A cysteine on a β-strand of the target, a DUF5675 domain-containing protein from Alphaproteobacteria, lent its backbone to pairing with a 65-residue minibinder. All structures and binding outcomes described here were computed, and none was measured.

Target sequence: MADTVLRYVRGNTYLKNLPKAPEGGNAKPAHGLVGELWVGGICFDTLERMDGYVKMEGGQDYANSTMYWHSKYNSYVLNPWLGKDAEQTKKKNILFHPAAVPSHLEGCVGVGFLEGGKLTTSRESFVLIWKLAGGGVGNTKQVLTVTIRVEGSMPALASCAAWAG

Starting binder: MIKNDENILAILVPFGDKIIIHAFKEISKDGKYRVQKIQIFPLTEENLKYFLKELSKFKYFKYFS

The two are predicted to dock like this:
């Protein structure tokens, strides 16, 4: 059976927030790239941490990716399959998970509805994505296999405009 | 509550103790829809009956039971 393809499309605008200062240092802004996640003809908003971390490659299909219930986030999540090298995979710990602002994302992608400079209803968006990908209602033990298609490379922050709504 | 409009795809998903209602606005004639609003209500028999009645009036409505 063919896997559901989730199309992640990177945009060219960003949000930022100023998280609390790390221990012994000054607060640094966190920047998140605004983009889209398409499930068939249905589009959700996304926010991907821009600062640091390893990134998914643009123009890449991540077959054998999974969607499953993650107890820590109390949500379904998407886990891109980055390759068979377990050590490399550990170092590229990328996840699509619930988030509201860029600082919630440590090399990760939030999905939801951008409103008022934040992702809202992110957890609820994953519930619908789960159902659209063929997941069972309320099933927290099922694992779905999906393909995540990444369109566009991470742009430089200087090439992006601030998100205007 | 989202407004009934020919260009809105409404999707109702009960999950846990909640009803999640998604509205997606049509953005092209080839059936592409973009998130416009997501609302959450308590999952009660009264609410479910009410929302199924009201959302069934939409031209495009999907109920995931």
């Amino acid at each position: 059976m063919a896997d559901t393809v989730l199309r992640y499309v990177r945009g060219n605008t960003y949000l930022k927030n100023l998280p609390k200062a790390p221990e012994g240092g000054n607060a640094k802004p966190a920047h998140g790239l605004v983009g889209e996640l398409w499930v068939g003809g249905i589009c959700f908003d996304t926010l991907e941490r821009m600062d640091g971390y390893v990134k998914m490659e643009g123009g890449q299909d991540y077959a054998n990716s999974t969607m499953y219930w993650h107890s820590k986030y109390n949500s379904y999540v998407l886990n891109p399959w980055l390759g068979k090298d377990a050590e490399q995979t550990k170092k590229k710990n990328i996840l699509f998970h619930p988030a509201a602002v860029p600082s919630h994302l440590e090399g990760c992608v939030g999905v939801g509805f951008l409103e008022g400079g934040k992702l809202t209803t992110s957890r609820e968006s994953f519930v619908l994505i789960w159902k659209l990908a063929g997941g069972g209602v309320g099933n927290t033990k099922q694992v779905l296999t999906v393909t995540i298609r990444v369109e566009g490379s991470m742009p430089a922050l200087a090439s992006c405009a601030a998100w205007a709504g | 509550m989202i407004k009934n409009d020919e260009n809105i795809l409404a999707i109702l998903v009960p999950f846990g103790d909640k009803i999640i209602i998604h509205a997606f606005k049509e953005i092209s004639k080839d059936g592409k829809y973009r998130v416009q609003k997501i609302q959450i209500f308590p999952l009660t028999e009264e609410n479910l009956k009410y929302f199924l009645k009201e959302l069934s009036k939409f031209k495009y409505f999907k109920y995931f039971s």

Binder Tyr33 and Val35, on strand 3, formed backbone hydrogen bonds with target Gly41 and Cys43. Other binder side chains met the target's strands and a helical stretch around Leu128. Each round altered the current lead, initially the starting binder, and substitutions were retained only when they improved on it.

## Round 1

For binding to the target, H22F with R34K was predicted to be beneficial. On binder strand 2, His22 had touched only target Leu128, whereas phenylalanine also reached Phe44, Glu124 and Ser125. Binder Lys34 preserved the salt bridges to target Glu36 and Asp45. Fuller nonpolar packing was the likelier source of the gain, and both substitutions entered the lead.

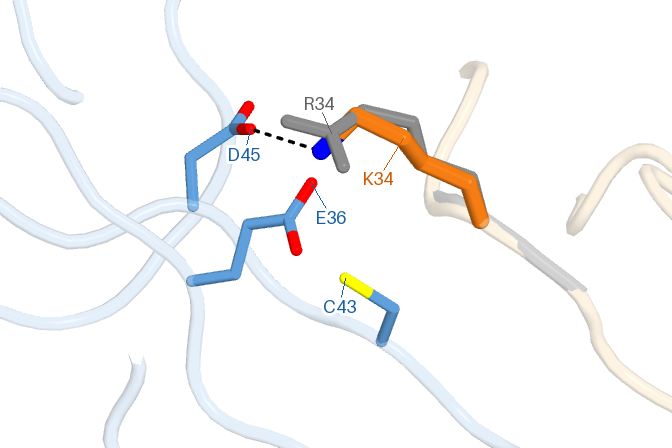
R34K beside target Glu36, Cys43 and Asp45, with the old side chain gray, the new one orange and target residues blue. These views use one predicted model apiece and draw its polar contacts as dashes; a bond that most other predictions lack is treated as absent in the text.

## Round 2

Together, I11A, K34E and F64E greatly decreased predicted affinity. No reliable binding mode emerged, so new contacts could not be assigned. Plausibly, binder Glu34 was repelled by target Glu36 and Asp45, while replacing binder Ile11 and Phe64 removed hydrophobic cover from target Leu128.

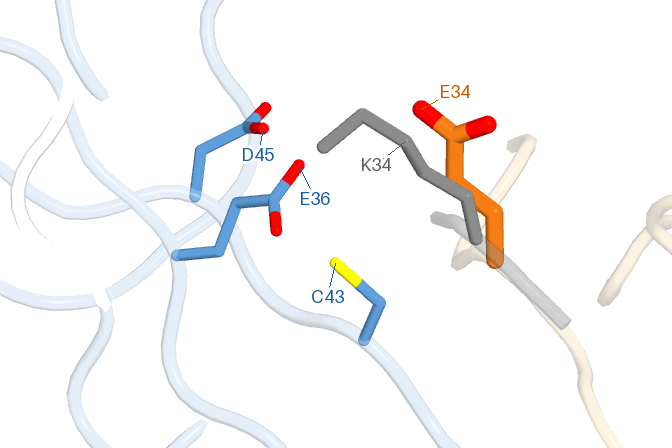
K34E with target Glu36, Cys43 and Asp45.

## Round 3

Versus the current lead, I11Q with F24M was expected to bind far worse. Binder Gln11, on strand 1, only grazed target Leu128, against which isoleucine had packed. Binder Met24 kept target Ile42 but lost Phe44 and Leu128. Both substitutions thinned the same hydrophobic patch, and either could have been responsible.

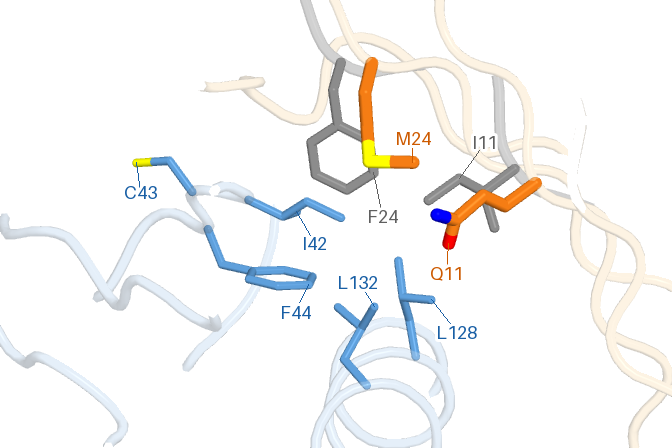
F24M and I11Q near target Ile42, Phe44, Leu128 and Leu132.

## Round 4

The combination of I11T, I20Q and K32N was very harmful to modelled binding. Binder Thr11 scarcely reached target Leu128, while Asn32 stayed against target Trp38. Binder Gln20 hydrogen-bonded to the backbone of target Glu124 but left Val127. The new bond apparently could not offset the lost nonpolar packing.

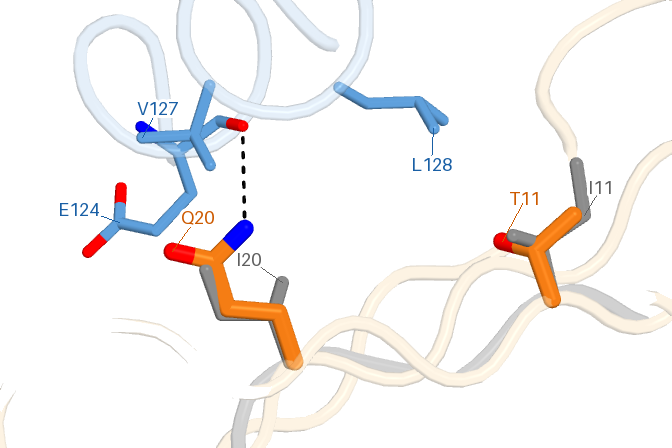
I20Q and I11T facing target Glu124, Val127 and Leu128.

## Round 5

Introducing F15Y and F24Y sharply lowered computed affinity. Binder Tyr15 lost target Trp69, and Tyr24 lost target Phe44. Binder Val35 also lost its packing on target Phe44 and its backbone bond to Cys43, suggesting that one or both added hydroxyls disturbed the strand pairing.

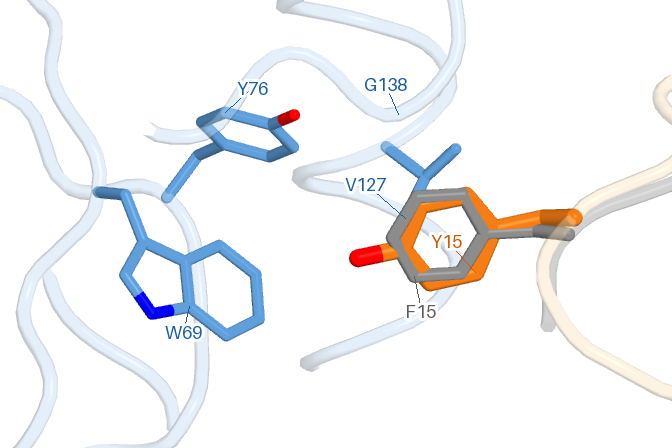
F15Y among target Trp69, Tyr76, Val127 and Gly138.

## Round 6

Relative to the current lead, the I20L, K34Y and F64V variant was predicted to bind worse. Binder Leu20 kept the contacts of isoleucine, whereas Val64 retained target Lys131 but not Leu128. Binder Tyr34 still lay on target Cys43 but, being uncharged, gave up both salt bridges, a plausible cause of the decline.

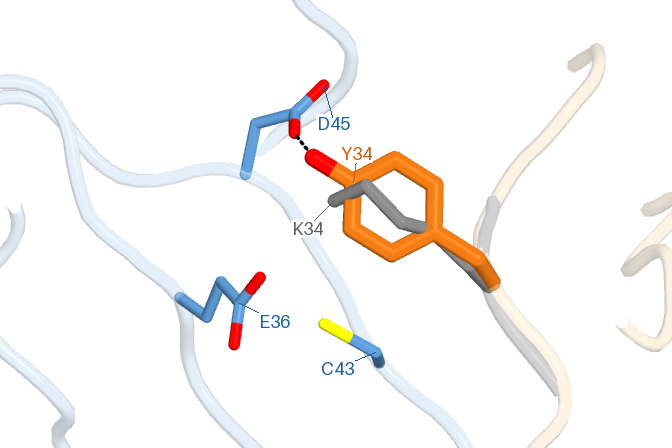
K34Y with target Glu36, Cys43 and Asp45.

## Round 7

For predicted binding, K32L with K34R was essentially inconsequential, and neither was retained. Binder Leu32 rested on target Trp38 as lysine had, and Arg34 bridged to target Glu36 and Asp45. Either cation thus seemed adequate, which supported H22F as the main contributor in round 1.

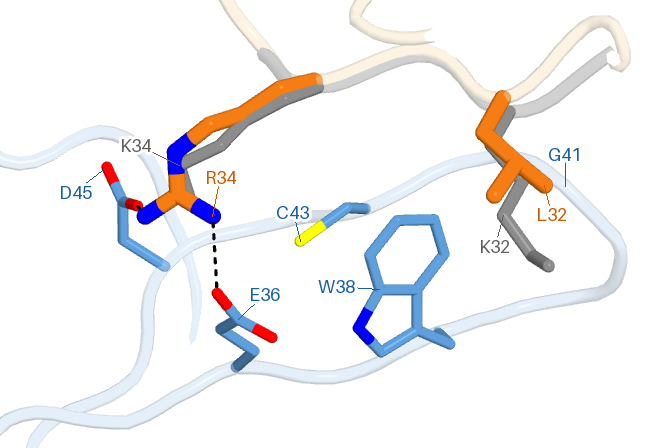
K34R and K32L near target Glu36, Trp38, Cys43 and Asp45.

## Round 8

Pairing I20Y with K32L greatly reduced modelled affinity. Binder Leu32 again met target Trp38 and had been tolerated before, so Tyr20 was the likelier cause. Its bulkier ring kept target Glu124 but lost Val127, and binder Phe15 shifted from target Trp69 toward Val137 and Gly138.

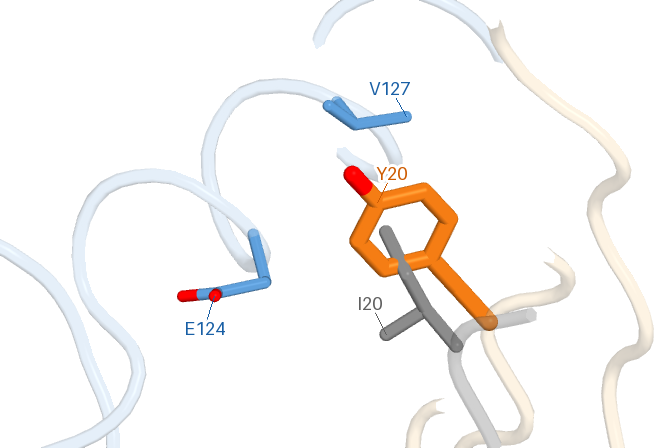
I20Y against target Glu124 and Val127.

## Round 9

Against the current lead, F22L with I38M was computed to bind far worse. Binder Leu22 reached only target Leu128, as the original histidine had. On binder strand 3, Met38 kept target Thr121 but lost Phe113. Both remained hydrophobic, suggesting that side-chain shape also mattered.

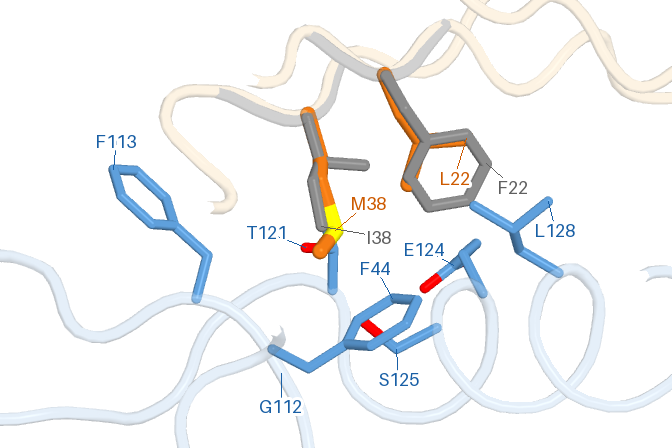
I38M and F22L near target Phe44, Phe113, Thr121 and Leu128.

## Round 10

F64V with S65T had little consequence for predicted binding and was not adopted. Binder Val64, on strand 4, lost target Leu128 but kept Lys131, while the terminal Thr65 only brushed target Lys131 and Val137. The ring at position 64 appeared dispensable, further implicating K34Y in round 6.

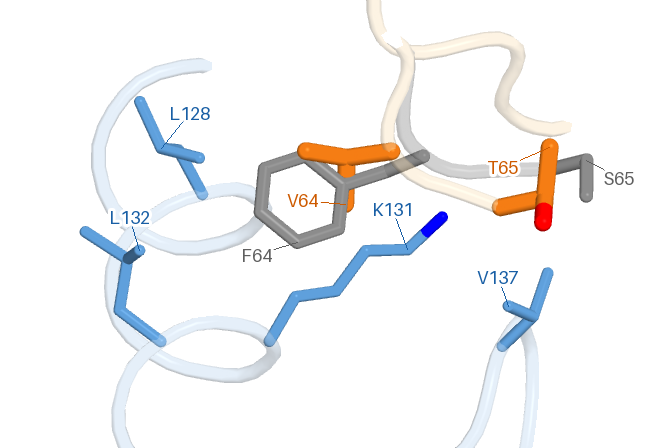
F64V and S65T beside target Leu128, Lys131, Leu132 and Val137.

## Round 11

Combining K34R with I38K strongly decreased expected affinity. Binder Arg34, tolerated earlier, kept both salt bridges. Binder Lys38 retained target Phe113 and gained a hydrogen bond to Thr121, but binder Ile20 lost target Val127 and binder Val35 lost target Phe44. The long, charged lysine probably unsettled the surrounding packing.

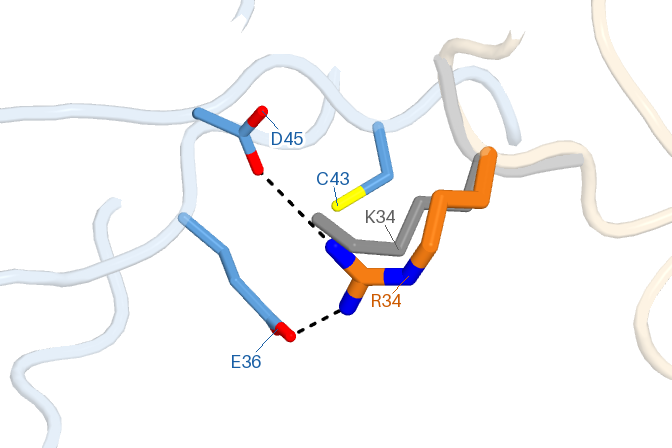
K34R with target Glu36, Cys43 and Asp45.

## Round 12

Compared with the current lead, L9G with K37R was predicted to bind far worse. Binder Leu9 and Lys37 had only grazed target Ile42 and Phe113, respectively, and their replacements made no stable contact. Such small losses explained little, although glycine may have destabilized strand 1, and binder Phe24 did lose target Phe44.

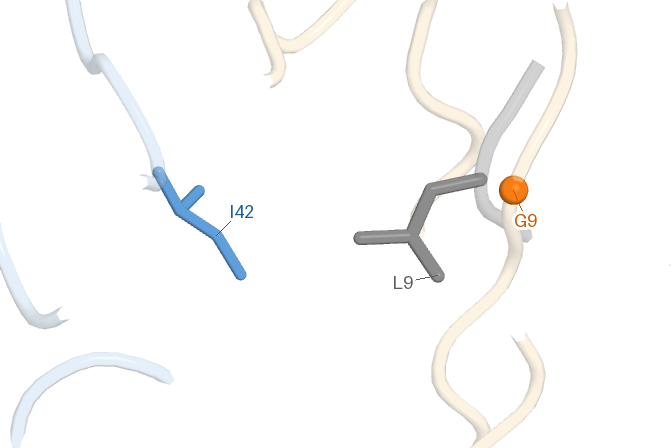
L9G opposite target Ile42.

## Round 13

For modelled binding, V13T with I38Q was very harmful. Binder Val13 had hardly touched the target, whereas threonine hydrogen-bonded to target Lys131. Binder Gln38 bonded to target Thr121 but lost Phe113. The added bonds may not have repaid the cost of stripping water from polar groups.

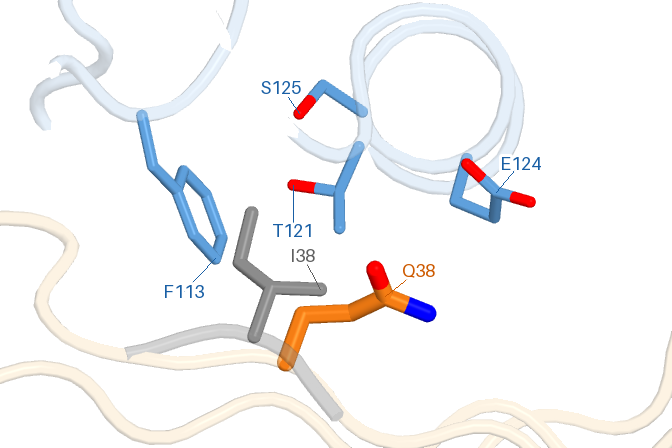
I38Q near target Phe113, Thr121, Glu124 and Ser125.

## Round 14

Jointly, G16E, I40V and K62I increased predicted affinity, and all three joined the lead. In a binder loop where glycine had made no stable contact, Glu16 formed a salt bridge with target Arg123. Binder Val40 still packed on target Glu124, and position 62 remained out of contact. Binder Val13 and Phe15 also gained target Val137. The charge pair was a plausible explanation but was not tested alone.

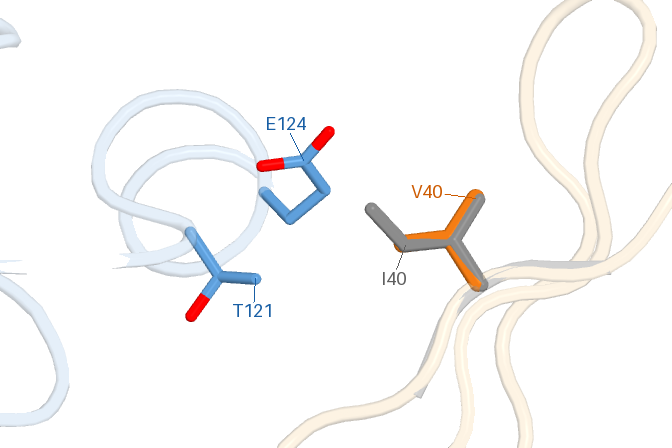
I40V beside target Thr121 and Glu124.

## Round 15

Versus the current lead, the F15Y, G31L and K32P variant was expected to bind worse. Binder Leu31 gained target Trp38, and Pro32 added target Gly41, Ile42 and Cys43. Binder Tyr15, however, lost target Trp69, as in round 5, along with Val137. That loss, or strain from proline in strand 3, may have outweighed the gains.

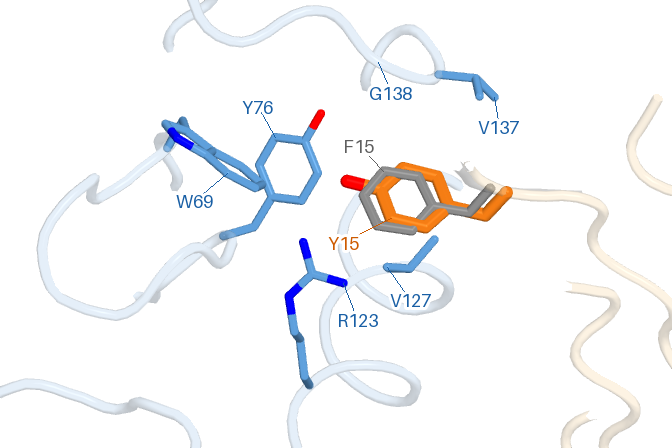
F15Y near target Trp69, Tyr76, Val127 and Val137.

## Round 16

Taken together, F15I, F22I and K34Y were highly detrimental to computed binding. The complex could not be modelled reliably. Two interface rings and the cation facing target Glu36 and Asp45 had been removed at once, so their separate effects remained unknown.

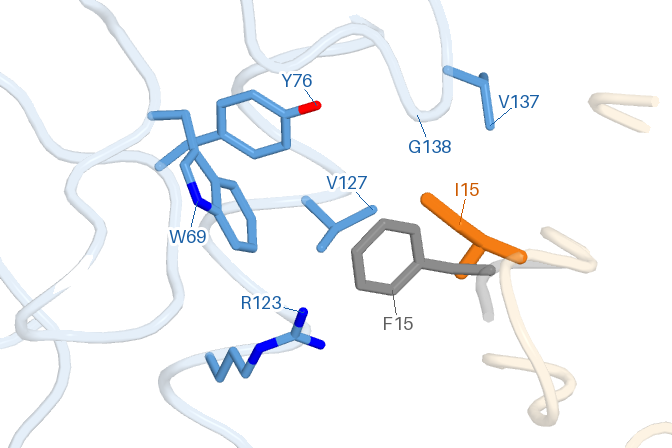
F15I near target Trp69, Tyr76, Val127 and Val137.

## Round 17

F22Y with I27V did not appreciably alter predicted affinity, and the lead was unchanged. Binder Tyr22 lost target Phe44 and Ser125 but kept Leu128 and hydrogen-bonded to the Glu124 backbone, perhaps in compensation. Binder Val27 drew back from target Trp38 without evident cost.

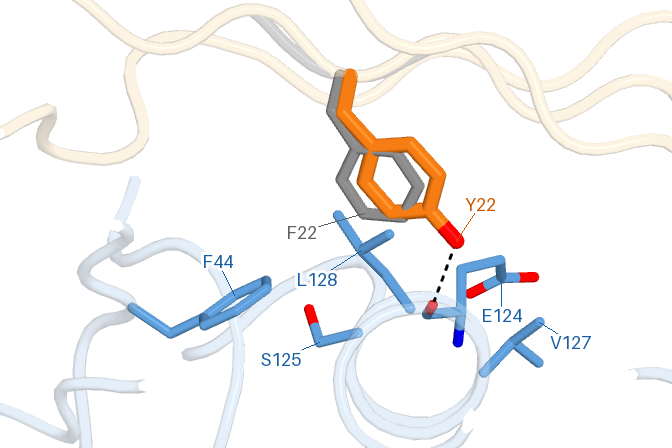
F22Y among target Phe44, Glu124, Ser125 and Leu128.

## Resulting design and target preferences

The best design, from round 14, carried G16E, H22F, R34K, I40V and K62I. It was predicted to bind far better than the starting binder, through a confidently modelled interface.

Final binder: MIKNDENILAILVPFEDKIIIFAFKEISKDGKYKVQKIQVFPLTEENLKYFLKELSKFKYFIYFS

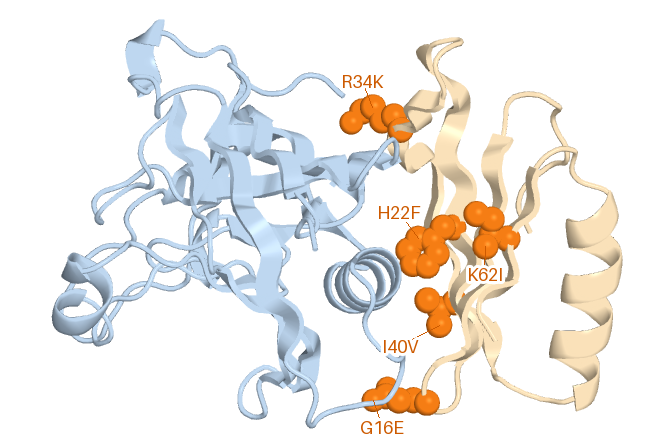
The final complex, with the target pale blue, the binder pale orange and side chains differing from the start as orange spheres.

The predictions favored backbone pairing of binder Tyr33 and Val35 with target Gly41 and Cys43, supported by nonpolar packing. Binder Ile11, Phe24 and a phenylalanine or tyrosine at position 22 covered target Leu128 and its surroundings. Binder Phe15 suited target Trp69, an aliphatic residue at position 20 suited target Val127, and binder Ile38 suited target Phe113 and Thr121. Around this core, the favored charges were lysine or arginine at binder position 34, facing target Glu36 and Asp45, and probably glutamate at position 16, facing target Arg123. Binder positions 27, 32, 64 and 65 tolerated some change.

Because substitutions were always combined, individual effects remained inferences. The predictions nevertheless argued against polar replacements at binder positions 11, 20 and 38, even those adding hydrogen bonds, and against tyrosine at 15 or 24, aliphatic residues at 22, glycine at 9 and loss of the positive charge at 34.